# Side-chain preferences of a nanobody against a bacterial DUF5069 protein

The nanobody covered a mostly helical surface of a bacterial DUF5069 domain-containing protein, where exposed aliphatic and aromatic side chains lay beside a short loop and several positive charges. All structures and outcomes here were computed, and none was checked by experiment.

Target sequence: MDLRTSRPRSPYATVGGIRFLPRTIDKMRAHLSGTAGDYVAHTGASRTIFRLFGISSGTFEEIVKANQTDEEILVALMGVKKLTPAEIDRFSNGLFMRVACWWLRNDCDPS

Starting nanobody: QVQLQESGGGLVMTGGSLRLSCAVSGRTSSTGFYAWFRQAPGKEREFVSGMFPFDDTTYSADSVKDRFTISRDKTKNTVYLQMNSLKPEDTAVYYCAAMGPSGYDTDDLEGLMQYWGQGTQVTVSS

Predicted starting complex, target first:
Amino acid sequence: MDLRTSRPRSPYATVGGIRFLPRTIDKMRAHLSGTAGDYVAHTGASRTIFRLFGISSGTFEEIVKANQTDEEILVALMGVKKLTPAEIDRFSNGLFMRVACWWLRNDCDPS
Amino acid sequence: QVQLQESGGGLVMTGGSLRLSCAVSGRTSSTGFYAWFRQAPGKEREFVSGMFPFDDTTYSADSVKDRFTISRDKTKNTVYLQMNSLKPEDTAVYYCAAMGPSGYDTDDLEGLMQYWGQGTQVTVSS
């Protein structure tokens, strides 16, 4: 993915019900390809995903590097820390996530 | 582009009430979230209450959720914080804040607030 000429997925998008995770994966994939442009994959709002799973950004990078699909990445993440449906709901529908998604609502792939 | 001006602070006895006002001016069409924060002496600024102006959904910190109510008057462009059953630990400078269209890439709510008022002092005496 080349984020110098395109935008990551919507902050509202989910994988396994986990909001923001598709966008976080897009930024890390672009980082691994050297095509992240102005997007930052290891800091900023992406930290909320790392914190949710109790991992470093470097561990997240390794998981994204080793897996081909979003679903495979989610399986690997759940292998580090299994999240309950209630934990996923509190994260995806919590105050910070609602504010962050509003903030980023127009900085995403229009398709 | 957005300016915020707080008022209504002052000295009040324990158990009393105050209503803070935040006059909002400028380009408000892209403001997606209004919030009150507070900072007690020697402490970090903390979230108190906030609201989304589009659907009027509100949130409050657990320490105040049954005592403080955020609201908005669309015709006056004013955000309020109704503070009831005040306690000495509520003593702080209270700030009105608003999220703007420009983003700072951050993982905390305070960092998403682009616009800030200068604060109003609330002092709760025994």

Numbering runs sequentially along each chain, not by an antibody scheme. All substitutions were in the nanobody, and each mutant was built on and compared with the incumbent, the best design so far.

## 1. Phe33→Trp + Gly100→Tyr

This mutant underperformed the starting design by a wide margin in silico. Phe33 in CDR1 had rested on target Leu95 and Val99, while Gly100 in CDR3 grazed target Trp103. The mutant could not be placed reliably, so crowding by the larger rings is only a possible explanation.

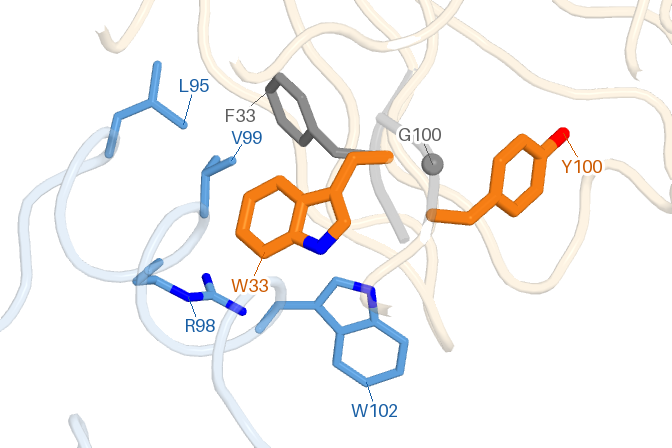
Phe33→Trp + Gly100→Tyr overlaid on the earlier complex near target Leu95, Arg98, Val99 and Trp102, with old side chains gray, new ones orange and target residues blue. Each close-up shows one of several predicted models, with close polar atoms joined by dashes; a bond that most other predictions lack is treated as absent in the text.

## 2. Thr57→Ser + Asp108→Ser

Computed binding went up, and this mutant became the incumbent. In CDR2, Ser57 hydrogen-bonded to target Arg98, which threonine had only brushed, and binder Tyr59 settled against the same arginine. Position 108 stayed at the fringe of target Phe96. The new bond may have helped, but neither substitution was tested alone.

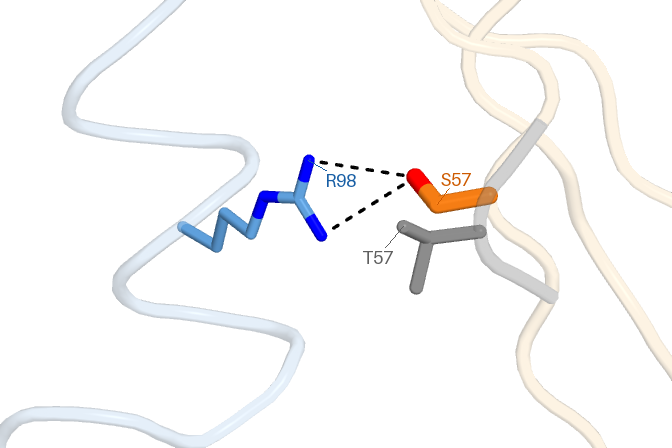
Thr57→Ser beside target Arg98.

## 3. Phe54→Trp + Asp105→Glu

The pair was predicted to destabilize the complex severely. Trp54 gained packing against target Trp102. In CDR3, Glu105 kept the salt bridge to target Lys27 but lost aspartate's hydrogen bond to the target Ala45 backbone, and binder Thr106 lost its backbone bond there too. The longer acid probably pushed the two loops out of register.

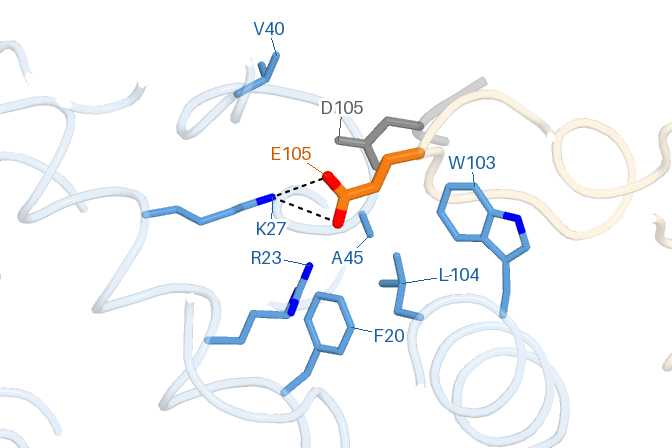
Asp105→Glu among target residues including Lys27, Ala45 and Trp103.

## 4. Tyr59→Phe + Thr106→Asn

Computed binding was about level, and the incumbent stayed. Phe59 still lay against target Leu95 and Arg98 but lacked the hydroxyl that had bonded to the arginine. Asn106 preserved the backbone bond to target Ala45. Binder Asp105 lost its salt bridge to target Lys27, with no evident net cost.

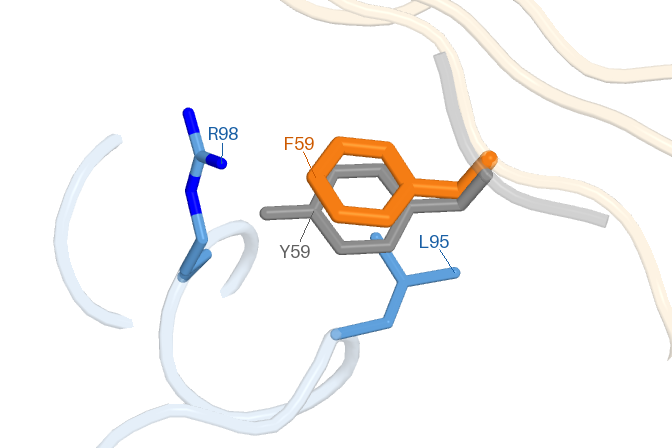
Tyr59→Phe beside target Leu95 and Arg98.

## 5. Phe54→Tyr + Leu109→His

This mutant underperformed badly in silico. Phe54 had been peripheral, whereas Leu109 in CDR3 had covered target Leu95 and Val99. No dependable arrangement emerged for the mutant. A polar histidine plausibly suited that greasy patch poorly, though the tyrosine could have contributed.

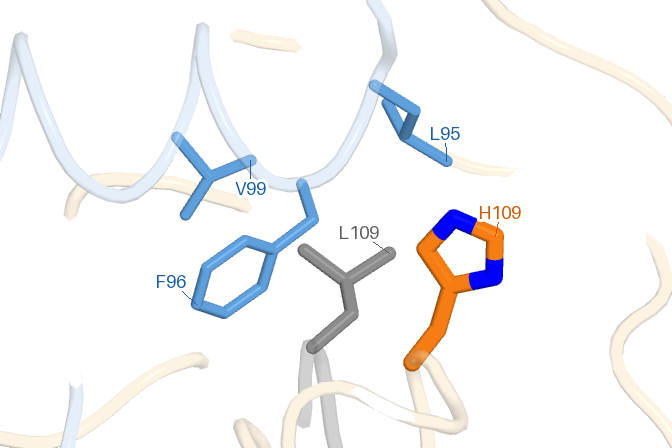
Leu109→His near target Leu95, Phe96 and Val99.

## 6. Phe33→Val + Phe52→Asp

Computed binding went down steeply. Both phenylalanines had pressed on target Leu95 and Val99, and Phe52 in CDR2 also met target Arg98. The mutant's placement was uncertain, but replacing the rings with a small branch and a charge presumably stripped away hydrophobic cover.

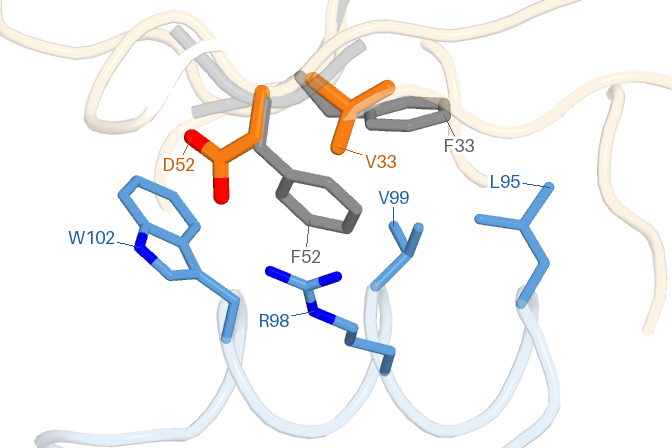
Phe33→Val + Phe52→Asp overlaid on the earlier complex near target Leu95, Arg98, Val99 and Trp102.

## 7. Phe54→Asp

This substitution left predicted stability essentially unchanged and was not kept. The ring had only skimmed target Arg98 and Trp102, and the aspartate found no lasting partner, so little appeared to be lost or gained.

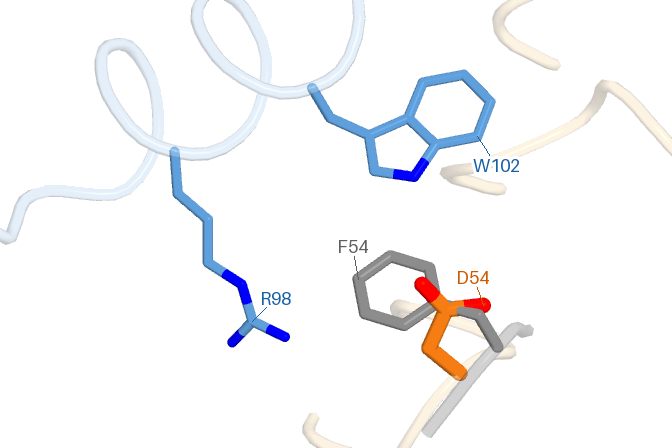
Phe54→Asp near target Arg98 and Trp102.

## 8. Asp107→Gly

On its own, this change was predicted to destabilize the complex greatly. Asp107 in CDR3 had leaned on target Arg47 and formed salt bridges with it and target Arg51. Glycine offered only a backbone hydrogen bond to Arg51. Lost charge pairing is the likeliest cause, perhaps compounded by a more flexible loop.

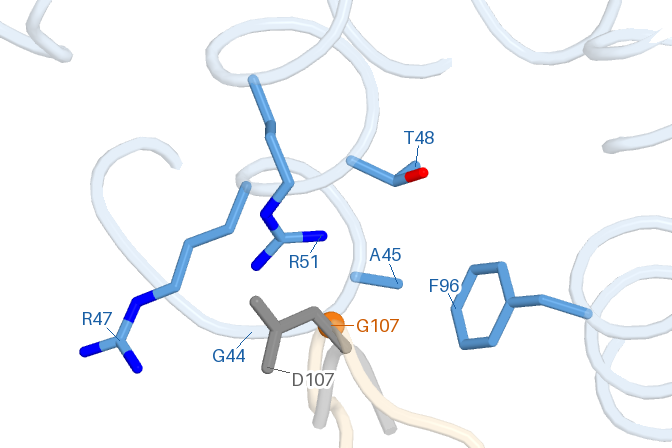
Asp107→Gly among target residues including Arg47, Thr48 and Arg51.

## 9. Thr31→Ile + Phe54→Asp

This mutant outperformed the incumbent in silico and replaced it. Ile31 in CDR1, like threonine, hardly reached target Trp102. Asp54 now formed a salt bridge with target Arg98, while binder Tyr59 stopped packing on that arginine. Because Phe54→Asp alone had been neutral, the gain seemed to require Ile31, although its own contacts did not show why.

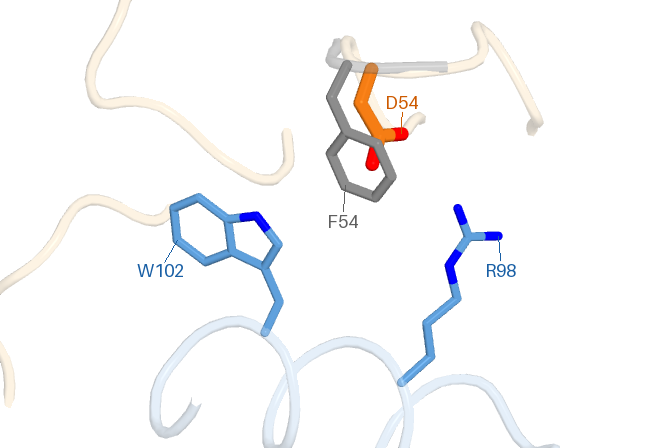
Phe54→Asp with target Arg98 and Trp102.

## 10. Met99→Leu

Leucine was predicted to stabilize the complex and was carried forward. In the incumbent, this CDR3 methionine had contacted target Val99 and Trp102; leucine also reached target Trp103. Binder Leu109 picked up target Phe96, while binder Leu112 let go of target Val99. The branched, less flexible side chain may have fitted the hydrophobic helix more snugly.

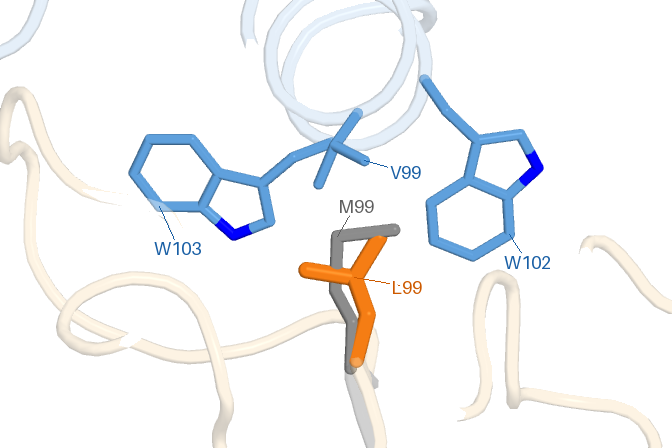
Met99→Leu against target Val99, Trp102 and Trp103.

## 11. Phe33→Val + Asp105→Tyr

Computed binding fell sharply. Val33 lost target Leu95 and scarcely met target Val99. Tyr105 spread over target Gly44, Ala45, Phe96 and Trp103, but gave up the salt bridge to target Lys27 and the hydrogen bond to Ala45. Binder Thr106 lost its backbone bond, and binder Leu99 and Asp107 lost some packing. The tyrosine's added surface apparently could not repay these combined losses.

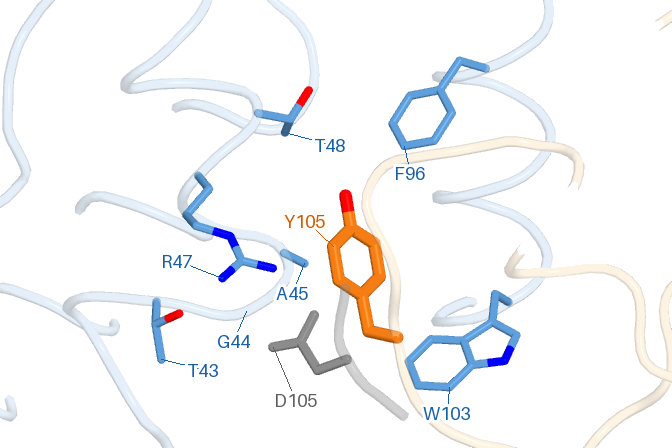
Asp105→Tyr among target residues including Gly44, Ala45, Phe96 and Trp103.

## 12. Ser102→Ile + Asp107→Glu

The pair underperformed in silico. Glu107 retained aspartate's salt bridges to target Arg47 and Arg51, and Ile102 in CDR3 remained as marginal to target Trp103 as serine had been. The contacts did not explain the decline.

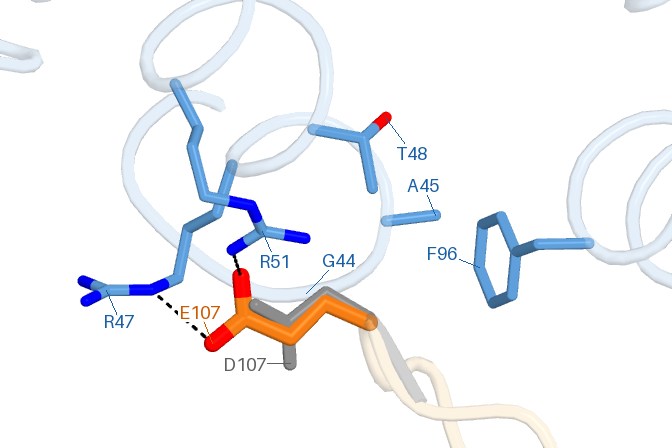
Asp107→Glu among target residues including Arg47, Thr48 and Arg51.

## 13. Tyr59→Asp + Thr106→Asn

Predicted stability hardly moved, so the incumbent stood. Asp59 still touched target Leu95 but made no hydrogen bond to target Arg98, and Asn106 kept the backbone bond to target Ala45. Binder Asp54 and Asp105 lost their salt bridges, and binder Leu99 slipped off target Val99. Why these losses cost so little was unclear.

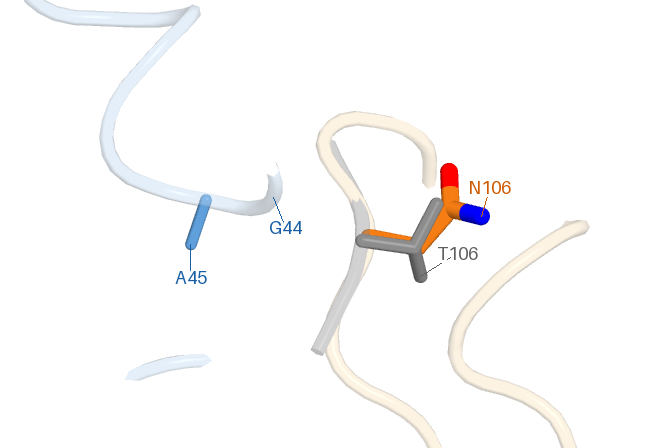
Thr106→Asn beside target Gly44 and Ala45.

## 14. Ser102→Val

This mutant roughly matched the incumbent in silico and was set aside. Valine, like serine, only grazed target Trp103, probably too lightly for extra hydrophobicity to matter. Binder Leu112 regained contact with target Val99 without evident benefit.

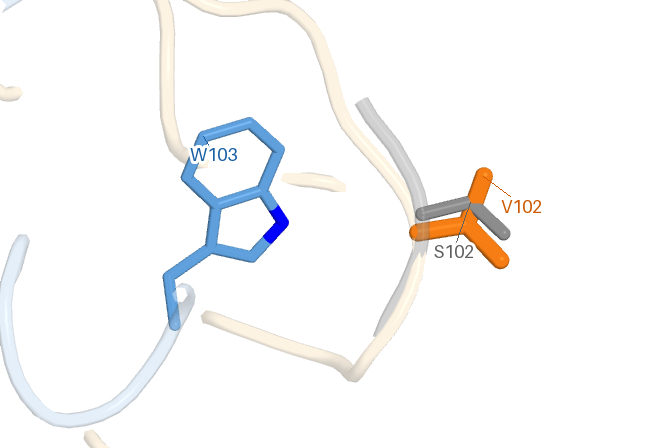
Ser102→Val near target Trp103.

## 15. Ser108→Phe + Leu112→Val

These substitutions were predicted to destabilize the complex strongly. Phe108 made new contacts with target Ala45, Phe96 and Ala100. In contrast, Val112 in CDR3 fell short of target Phe96, Ala100 and Trp103, which leucine had covered. That loss may have dominated, although the bulky new ring could also have been unfavorable.

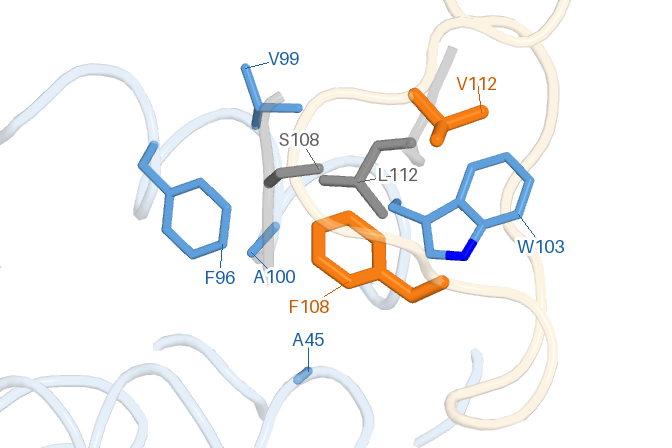
Ser108→Phe + Leu112→Val near target Ala45, Phe96, Val99, Ala100 and Trp103.

## 16. Asp54→Gly

Computed binding held about steady, and the incumbent kept its aspartate. Glycine removed the salt bridge to target Arg98 and put nothing in its place. That bridge therefore seemed dispensable, perhaps because binder Asp55 already paired with the same arginine.

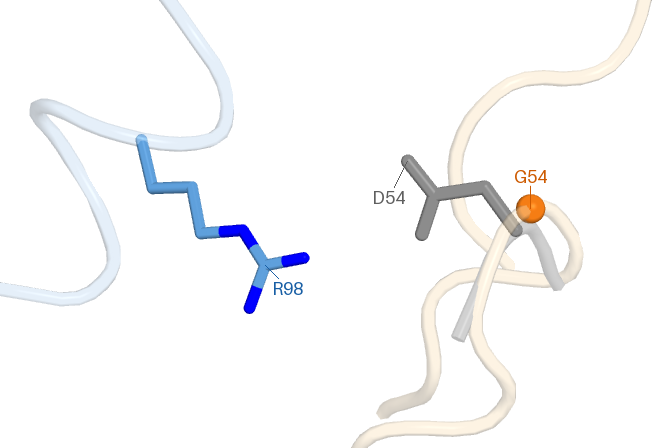
Asp54→Gly beside target Arg98.

## 17. Gly100→His + Leu112→Gln

This mutant underperformed the incumbent in silico. His100, like glycine, barely met target Trp102 and Trp103, although binder Pro101 gained packing on the former and a backbone hydrogen bond to the latter. Gln112 contacted target Val99 instead of Phe96, Ala100 and Trp103. A polar amide was probably a poor replacement for leucine there, but its effect was not isolated.

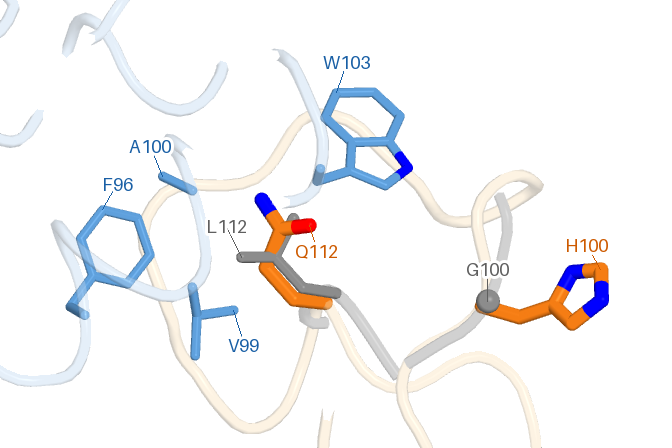
Gly100→His + Leu112→Gln near target Phe96, Val99, Ala100 and Trp103.

## The final design and what the target favored

The best design was mutant 10, which far outperformed the start in silico. It carried Thr31→Ile + Phe54→Asp + Thr57→Ser + Met99→Leu + Asp108→Ser.

Final nanobody: QVQLQESGGGLVMTGGSLRLSCAVSGRTSSIGFYAWFRQAPGKEREFVSGMFPDDDSTYSADSVKDRFTISRDKTKNTVYLQMNSLKPEDTAVYYCAALGPSGYDTDSLEGLMQYWGQGTQVTVSS

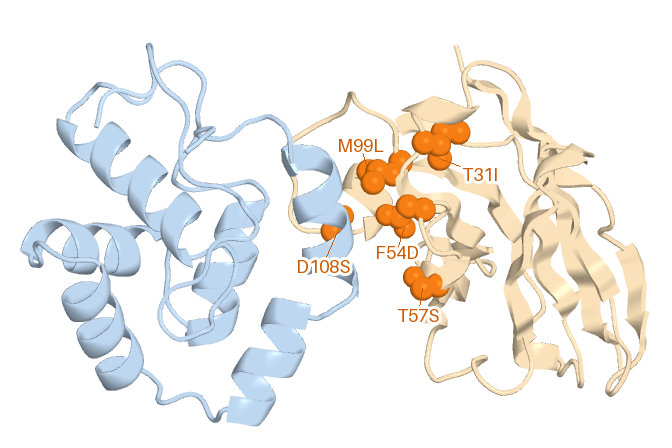
The whole final complex, with the target pale blue, the binder pale orange and side chains that differ from the start as orange spheres.

The predictions favored hydrophobic cover along the target helix from Leu95 to Trp103. In the confidently modelled final complex, binder Phe33, Phe52 and framework Phe47 supplied rings around target Leu95, while binder Leu99, Leu109 and Leu112 extended the cover along the helix. Every mutant that altered binder position 33, 52, 109 or 112 fared worse, though each carried two substitutions.

They also favored short acids in CDR3. Binder Asp107, facing target Arg47 and Arg51, had the clearest support, and binder Asp105 accompanied an intact backbone bond from position 106 to target Ala45. Around target Arg98, the preferred design placed Asp54, Asp55, Ser57 and Tyr59, although positions 54 and 59 tolerated some changes, as did binder positions 102 and 106.

The predictions argued against shrinking the hydrophobic anchors or making them polar, removing the acid at binder position 107, or lengthening the side chain at 105. No mutant that introduced a larger aromatic ring came out ahead, even when the ring gained contacts.